# Minibinder variants against a 14-3-3 domain-containing protein

Target, a 14-3-3 domain-containing protein: MSSASTTLDRAQTFLLAKVAEEAERWDDSIASLKSIVSMGAQLSSEERNLVSVAYKNKTGTLRNSWRAVDTLEKREAQSSRTSRRLTLIRKARGDIERELERACQDVLNLISAHLLPAASPGEERVFYHKMQGDYYRYLYEFAPIKERERYGTLSLEAYKTAYKHALGTLEPWHPTRLGLALNFAVYFRDVCASPIRACHLAKHAFDEAINALVKLPEDTYKDSLMILQLLRDDLILWSSEINQQDGNANGETA

Starting minibinder: SDDDALQDAKLDQSIRNFFEIQDLLYASIAFNVSLDPSFSADDVRRAVRETERTLLFFKRSILRRFSSGRGGRRRARKVRRVLGL

Computed backbone of the complex, before any changes:
């Protein structure tokens, strides 16, 4: 009786996680979601999505802060290579990098220690392996050169594991499979600097999903259409980059 | 009625979805032309025919879904007009 009145149950804790998410209090949302995991590590789809949103928002804010300070540092370094201003900017960058690294490692540990061991085959395992790929890719973005190679490899291994599992367990139109393809293609563009490989992956996933839509009940393909539009947008952008590379390679520097 | 308004809203969403699918299918052909130097004019014609067949399937599916019940004649007339059946 008294423990029930002072300890929240899973549904109450999930409500608090949602309230924190609406309030843009990402750390509070994550704390509530970790409490849910301690009650049982197999998450419902709704709980799994909220975990993803909470960490995406937290790390997204930090990644934006990092980019702003990186830009500021580069601008300051052009006007003065060694100054007190540049020293302070670099300290601020380092603090952001430390906080961002902790957030990425925190979710990677949550996945490897708790969520993946409890995950069912299919969508759940694809979702978590995709998240591993994403957060290793984020670590890659700011890591020192030596560690970047390691994080790039870990990201690739996670995306390949997710993709292999998705091919065996999810339909081509499935939003989780499409979202994986979208982010895996970004890996090829940003980590591998290969818009050709990014286009190949994105185009393949795009075409398979479109050809499968005729089998899909209409109420289930709304999310799929949204992700397909994002794939189209990336294909447009990356096709333009390939044409620039072909123009540069073929003629102008002979 | 409220049921008619709900069905009208669902029809409008289905029409929007149709045009998004149409755009995506033709984008696929355009990407093949852009990314594959061996994609011939015959390949384009074949891909367009397949796209038109797929779009006709979706048009007929929308028509079938929304032509029955109260208000079905009105909705069927709209589908035929807007989607070109």
């Amino acid at each position: 009786m008294s423990s029930a009145s002072t300890t929240l149950d899973r549904a109450q804790t999930f409500l608090l996680a949602k309230v924190a998410e609406e309030a843009e209090r990402w750390d509070d949302s994550i704390a509530s979601l970790k409490s849910i995991v301690s009650m049982g590590a197999q998450l419902s789809s709704e709980e799994r999505n909220l975990v993803s949103v909470a960490y995406k928002n937290k790390t997204g804010t930090l990644r934006n802060s990092w980019r702003a300070v990186d830009t500021l540092e580069k601008r300051e370094a052009q006007s003065s290579r060694t100054s007190r201003r540049l020293t302070l900017i670099r300290k601020a960058r380092g603090d952001i990098e430390r906080e961002l690294e902790r957030a990425c490692q925190d979710v990677l540990n949550l996945i490897s220690a708790h969520l993946l061991p409890a995950a069912s085959p299919g969508e759940e395992r694809v979702f978590y392996h995709k998240m591993q790929g994403d957060y290793y890719r984020y670590l890659y973005e700011f890591a020192p050169i030596k560690e970047r190679e390691r994080y790039g490899t870990l990201s690739l291994e996670a995306y390949k594991t997710a993709y292999k599992h998705a091919l065996g367990t999810l339909e081509p139109w499935h939003p989780t499979r499409l979202g994986l393809a979208l982010n895996f293609a970004v890996y090829f563009r940003d980590v591998c600097a290969s818009p050709i490989r990014a286009c190949h992956l994105a185009k393949h996933a795009f075409d398979e999903a479109i050809n499968a839509l005729v089998k899909l009940p209409e109420d289930t393909y709304k999310d799929s259409l949204m992700i397909l539009q994002l794939l189209r947008d990336d294909l447009i952008l990356w096709s333009s980059e390939i044409n620039q590379q072909d123009g540069n390679a073929n003629g102008e520097t002979a | 009625s409220d049921d008619d308004a709900l069905q009208d809203a669902k029809l409008d969403q289905s029409i929007r979805n149709f045009f998004e699918i149409q755009d995506l299918l033709y984008a696929s052909i355009a990407f093949n032309v852009s990314l594959d130097p061996s994609f011939s004019a015959d390949d384009v014609r074949r891909a367009v025919r397949e796209t038109e067949r797929t779009l006709l399937f979706f048009k007929r599916s929308i028509l079938r879904r929304f032509s029955s019940g109260r208000g079905g004649r009105r909705r069927a007339r709209k589908v035929r007009r807007v989607l070109g059946l």

All structures and binding outcomes described here were predicted computationally, and none was measured.

## Round 1: Ser61Arg

Ser61, in the binder's second helix, had no stable contact with the target. The predicted consequence of Ser61Arg for complex formation was a gain over the starting design, and the mutation was kept. Arg61 hydrogen-bonded to the backbone of target Val214 and Leu216, probably bridging a gap too wide for serine.

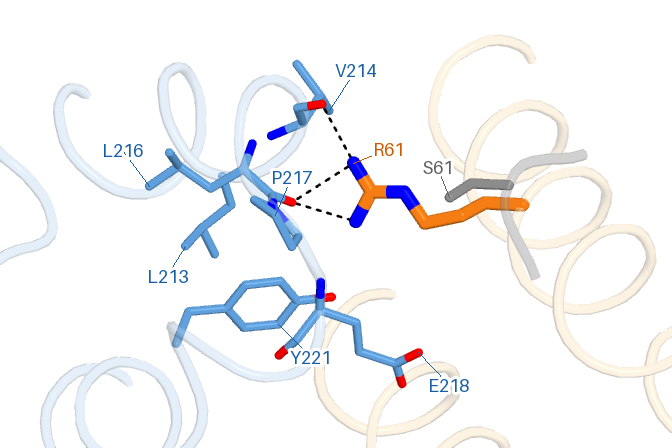
Ser61Arg near target Val214, Leu216 and Glu218, with the old side chain in gray, the new one in orange and target residues in blue. Here and below, any dashes link polar atoms that lie close in one sampled model; some don't hold up in repeat predictions, and the text doesn't count them.

## Round 2: Phe58Leu

Binder Phe58, also in the second helix, rested against target Val214. With Phe58Leu, predicted binding improved greatly over the best design so far, and the mutation was retained. Leu58 still met Val214, while binder Asn17 and Glu20 gained packing against target Tyr221 and Leu225, respectively. Binder Ser28 and Phe57 lost packing contacts. The smaller side chain may have let the helices settle more favorably.

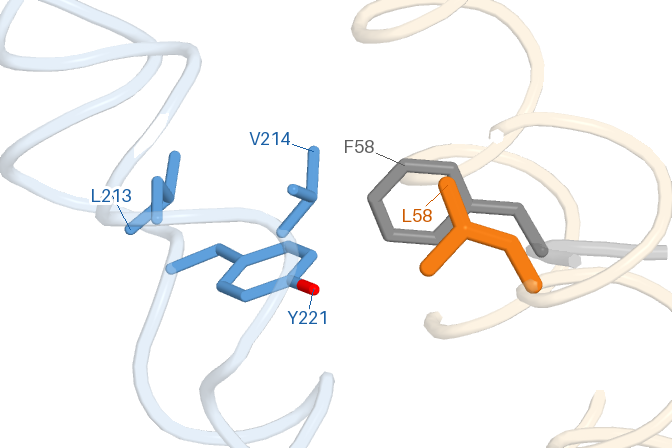
Phe58Leu beside target Leu213, Val214 and Tyr221.

## Round 3: Asn32Thr/Arg61Ile

Asn32, in the binder's first helix, hydrogen-bonded to target Lys203. Binder Arg61 now bonded to the target's Val214–Leu216 backbone and Tyr221, and formed a salt bridge with its Glu218. Asn32Thr/Arg61Ile sharply reduced predicted affinity and was discarded. Thr32 preserved the lysine bond, but Ile61 only grazed Val214, making loss of the arginine network the likelier cause.

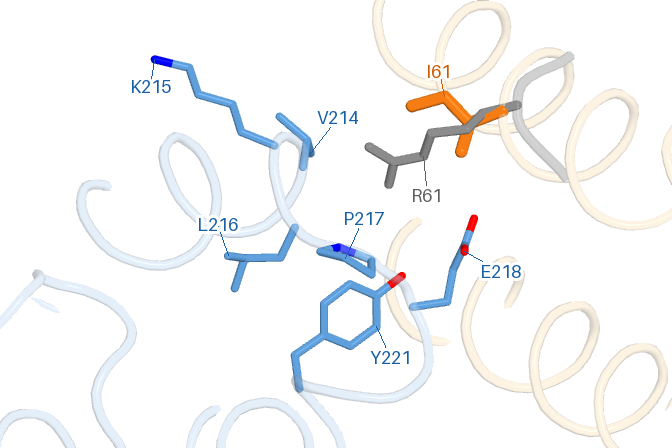
Arg61Ile beside the target's Val214–Glu218 segment and Tyr221.

## Round 4: Glu20Ile/Phe31Leu

In the binder's first helix, Glu20 touched target Leu225 and hydrogen-bonded to Gln229, while Phe31 lay against target Lys203, Arg232, Leu235 and Ile236. Glu20Ile/Phe31Leu brought a large gain in modelled complex formation, and both mutations were carried forward. Ile20 packed against Leu225 and Gln229, and Leu31 kept the former partners except Arg232. Isoleucine may suit the nonpolar surface of Leu225, and leucine may fit more easily than a ring, but neither effect was isolated.

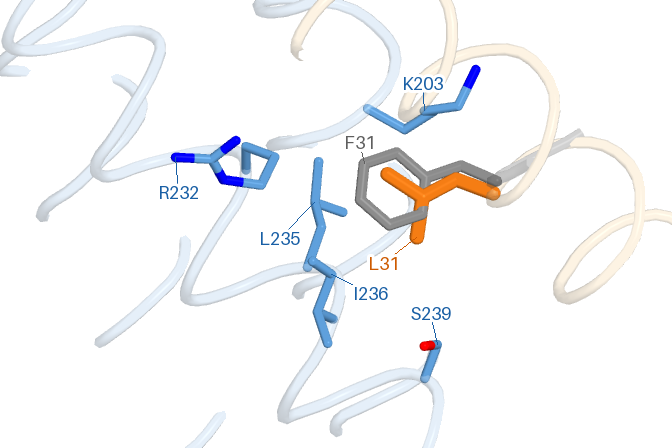
Phe31Leu among target Lys203, Arg232, Leu235 and Ile236.

## Round 5: Asp23Ser/Ser34Ala

On the same binder helix, Asp23 brushed target Arg232, and Ser34 hydrogen-bonded to target Asn243. For Asp23Ser/Ser34Ala, computed binding worsened greatly, and the pair was dropped. Ser23 remained marginal, and Ala34 only skimmed target Ser239 and Asn243. Removal of the Ser34 hydroxyl may have contributed, as may contacts lost at binder Thr54 and Arg61.

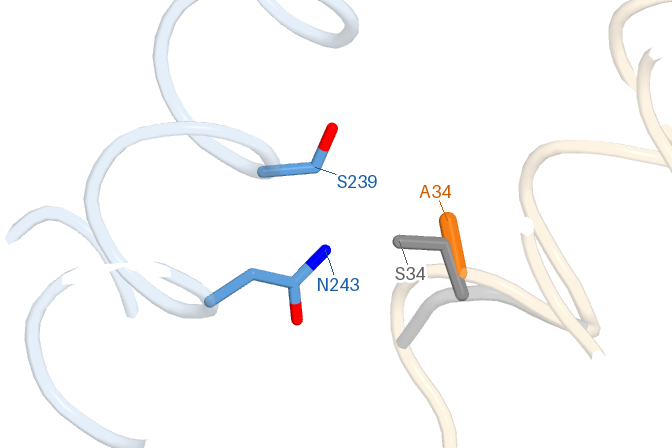
Ser34Ala near target Ser239 and Asn243.

## Round 6: Leu24Trp/Leu58Trp

Leu24, in the binder's first helix, sat among target Phe206, Ile210, Leu228, Gln229 and Arg232, while Leu58 now lightly touched target Val214 and Tyr221. Leu24Trp/Leu58Trp strongly reduced expected affinity and was rejected. Trp24 added target Leu225 to its partners, and Trp58 packed against Val214 and hydrogen-bonded to target Glu218. Binder Asn17 and Ile20 lost their packing on Leu225, suggesting that the extra bulk displaced them.

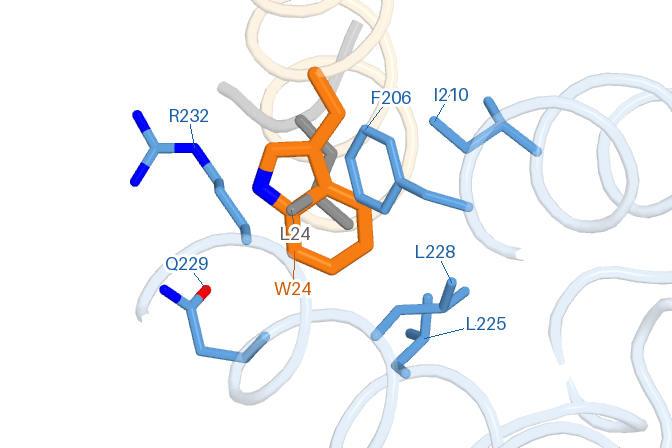
Leu24Trp among target Phe206, Ile210, Leu225 and Leu228.

## Round 7: Gln13Val/Leu25His

In the binder's first helix, Gln13 scarcely reached target Glu218, and Leu25 leaned on target Ile210. Gln13Val/Leu25His made essentially no difference to predicted complex formation and was not adopted. Val13 had no persistent contact, whereas His25 retained Ile210, suggesting some tolerance at both positions.

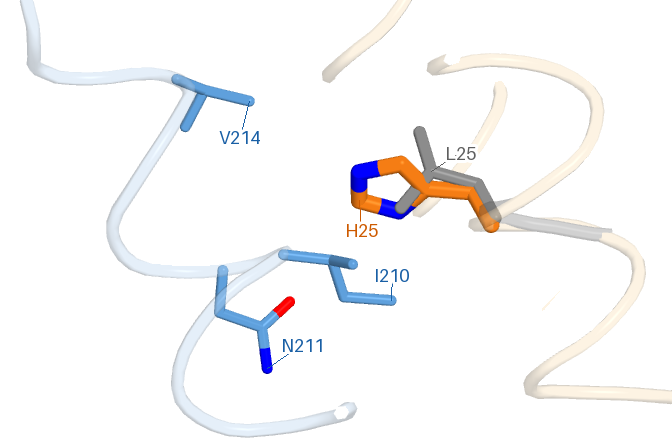
Leu25His beside target Ile210, Asn211 and Val214.

## Round 8: Leu31Phe/Leu35Phe

Binder Leu31 contacted target Lys203, Leu235 and Ile236, and Leu35, a turn further along, contacted target Cys199 and Ser239. With Leu31Phe/Leu35Phe, modelled binding worsened, so both leucines stayed. Phe31 additionally reached target Phe206 and Arg232, and Phe35 reached Lys203 and Leu235. The added contacts do not explain the decline, although neighboring rings could have crowded the site.

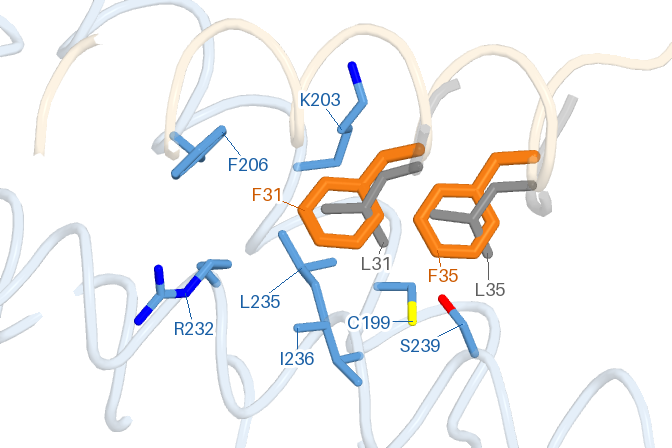
Leu31Phe/Leu35Phe near target Cys199, Lys203, Leu235 and Ser239.

## Round 9: Leu31Trp

Binder Leu31, seated against target Lys203, Leu235 and Ile236, was next mutated alone. Leu31Trp greatly reduced predicted affinity and was discarded. Trp31 gained target Phe206 and Arg232 but lost Ile236. Binder Ala27 and Leu35 also lost packing against target Arg232 and Ser239, respectively, so the indole was probably too large.

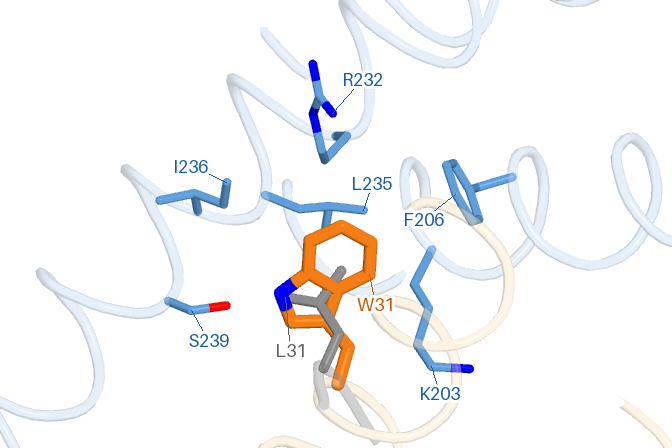
Leu31Trp among target Lys203, Phe206, Arg232 and Ile236.

## Round 10: Ser28Gln/Leu35Phe

Ser28, in the binder's first helix, hydrogen-bonded to target Asp207, and Leu35 lay on target Cys199 and Ser239. Ser28Gln/Leu35Phe left computed complex formation about the same and was not kept. Gln28 bonded to target Asp207 and Asn211 and touched Phe206, while Phe35 repeated its round 8 contacts. This hints that Phe31 caused the loss in that round, unless Gln28 offset a cost of Phe35 here.

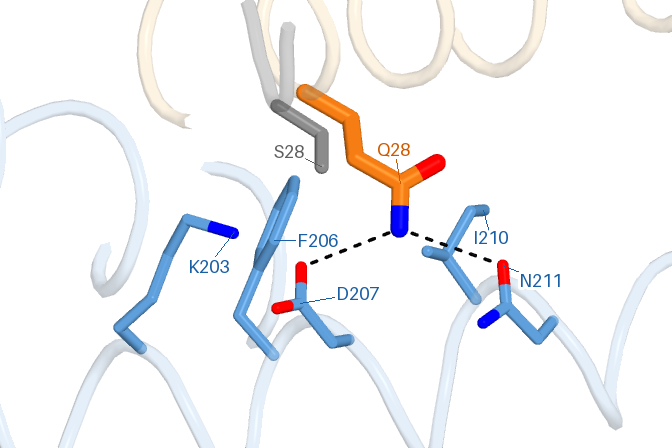
Ser28Gln beside target Phe206, Asp207 and Asn211.

## Round 11: Leu24Val/Ser28Glu

Binder Leu24 spanned two target helices, from Phe206 and Ile210 across to Leu228, Gln229 and Arg232, and binder Ser28 bonded to target Asp207. For Leu24Val/Ser28Glu, predicted binding worsened sharply, and the pair was rejected. Val24 reached only Phe206 and Ile210, and Glu28 pressed against Phe206 and the similarly charged Asp207. Underpacking, repulsion or both could have been responsible.

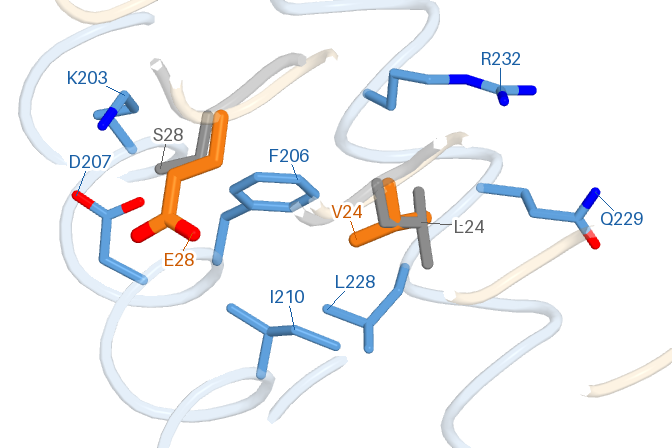
Leu24Val/Ser28Glu near target Phe206, Asp207, Ile210 and Leu228.

## Round 12: Leu35His

Binder Leu35 covered target Cys199 and Ser239. Leu35His reduced modelled affinity and was dropped. His35 packed against and hydrogen-bonded to Ser239 but left Cys199, and binder Leu31 lost target Ile236. The polar bond apparently did not repay the lost nonpolar packing.

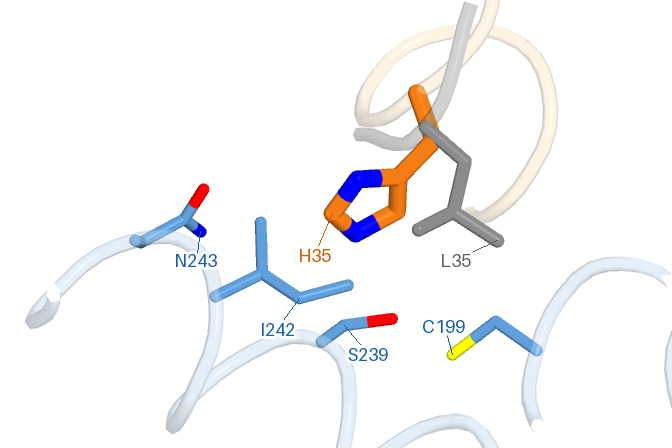
Leu35His near target Cys199, Ser239 and Ile242.

## Round 13: Leu24Tyr/Asn32Glu

Binder Leu24 occupied the patch around target Phe206, Ile210 and Leu228, and binder Asn32 bonded to target Lys203. The expected consequence of Leu24Tyr/Asn32Glu for complex formation was a loss, and neither mutation was kept. Tyr24 added hydrogen bonds to target Gln229 and the Leu225 backbone, while binder Ile20 lost Gln229. Glu32 formed a salt bridge with Lys203 but approached target Asp207. Crowding or repulsion may have outweighed the new bonds.

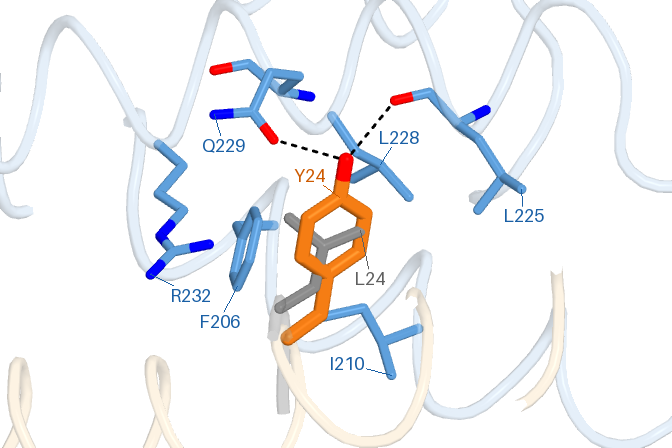
Leu24Tyr among target Phe206, Leu225, Leu228 and Gln229.

## Round 14: Leu31Phe/Leu58Asp

Binder Leu31 met target Lys203, Leu235 and Ile236, while binder Leu58 grazed target Val214 and Tyr221. With Leu31Phe/Leu58Asp, computed binding worsened, and the pair was set aside. Phe31 again added target Phe206 and Arg232, Asp58 made no lasting contact, and binder Arg61 lost its bond to target Tyr221. Either the ring or a charge near nonpolar Val214 may have been costly, despite a new salt bridge from binder Asp23 to Arg232.

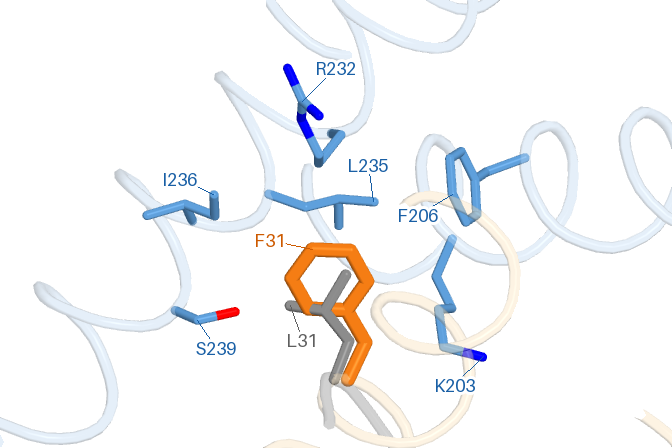
Leu31Phe beside target Phe206, Arg232, Leu235 and Ile236.

## Round 15: Leu35Ala

Binder Leu35 again started against target Cys199 and Ser239. Leu35Ala reduced predicted affinity and was not retained. Ala35 had no consistent contact, and binder Leu31 lost target Ile236. A methyl group was probably too short to anchor this end of the helix.

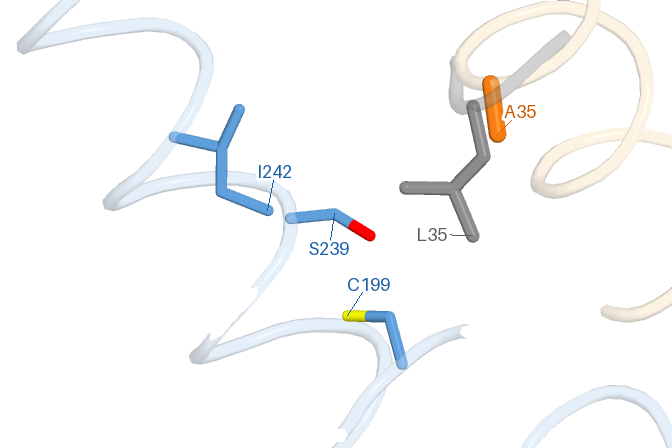
Leu35Ala near target Cys199, Ser239 and Ile242.

## Round 16: Ser14Asp

Ser14, in the binder's first helix, hydrogen-bonded to target Glu218. Ser14Asp made no appreciable difference to modelled complex formation and was not adopted. Asp14 lay against Glu218 despite their like charges, and binder Arg61 also packed against that glutamate. Nearby binder Arg61 and Arg65 may have softened the repulsion.

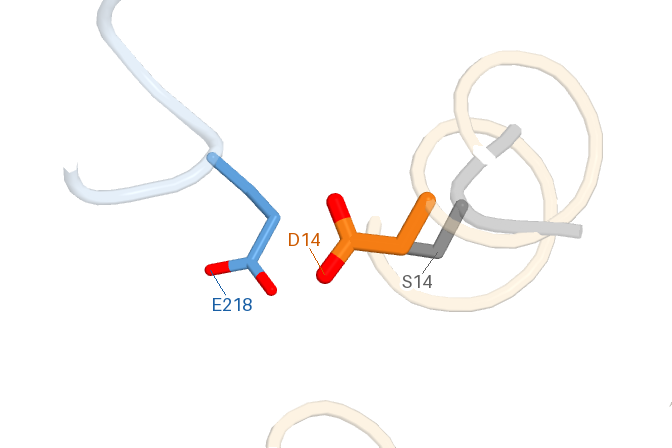
Ser14Asp beside target Glu218.

## Round 17: Ser28Asp/Leu31Val

Binder Ser28 bonded to target Asp207, and binder Leu31 touched target Lys203, Leu235 and Ile236. For Ser28Asp/Leu31Val, expected binding worsened relative to the best design so far, which was kept. Asp28 touched target Phe206 and formed a salt bridge with Lys203 but sat near Asp207, while Val31 fell short of Ile236. Repulsion and reduced packing were both plausible causes.

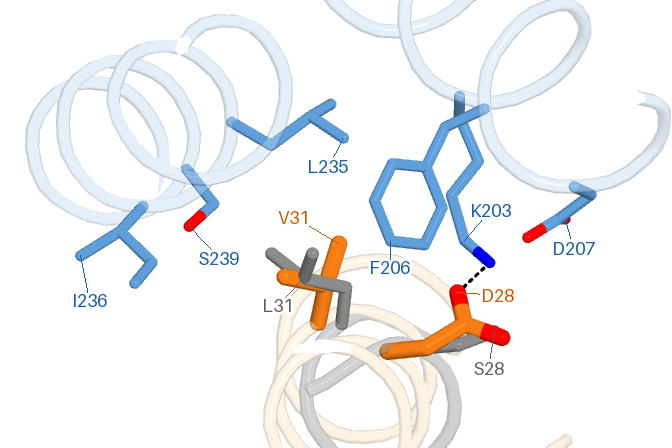
Ser28Asp/Leu31Val near target Lys203, Asp207, Leu235 and Ile236.

## Best design and what the predictions favor

The best design overall came from round 4 and carried Glu20Ile/Phe31Leu/Phe58Leu/Ser61Arg. It ranked far above the starting design, and its interface was predicted with confidence.

Final sequence: SDDDALQDAKLDQSIRNFFIIQDLLYASIALNVSLDPSFSADDVRRAVRETERTLLFLKRRILRRFSSGRGGRRRARKVRRVLGL

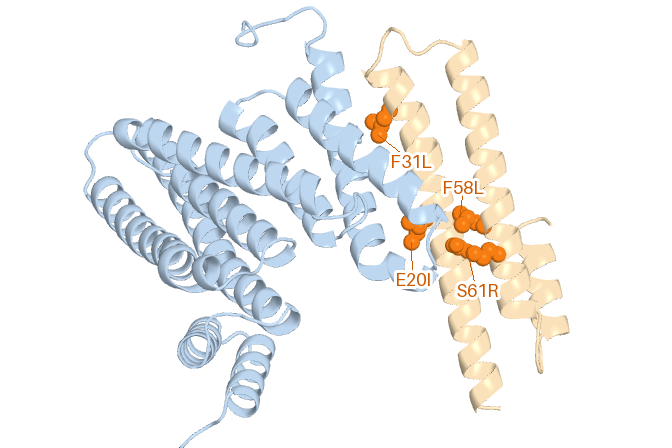
The final complex, with the target in pale blue, the binder in pale orange and the side chains that differ from the start as orange spheres.

The predictions favor a nonpolar stripe on the binder's first helix, formed by Ile20, Ile21, Leu24, Leu31 and Leu35. Fit appears to matter more than added contact. Variants with larger or smaller residues at 24 or 31 all ranked lower, although only Leu31Trp was examined alone. Position 35 seems to need a nonpolar side chain long enough to reach target Cys199.

On the binder's second helix, the predictions favor leucine over phenylalanine at 58 and an arginine at 61 that reaches the target's backbone around Leu216. Binder Arg65, never varied, pairs with target Glu218. Neutral hydrogen-bonding residues at binder positions 28, 32 and 34 complement target Asp207, Lys203 and Asn243, whereas binder positions 13, 14 and 25 appear more permissive. The predictions argue against tryptophan at 31 and histidine or alanine at 35 and, on the weaker evidence of paired mutations, against aromatic residues at 24 and acidic side chains near target Asp207.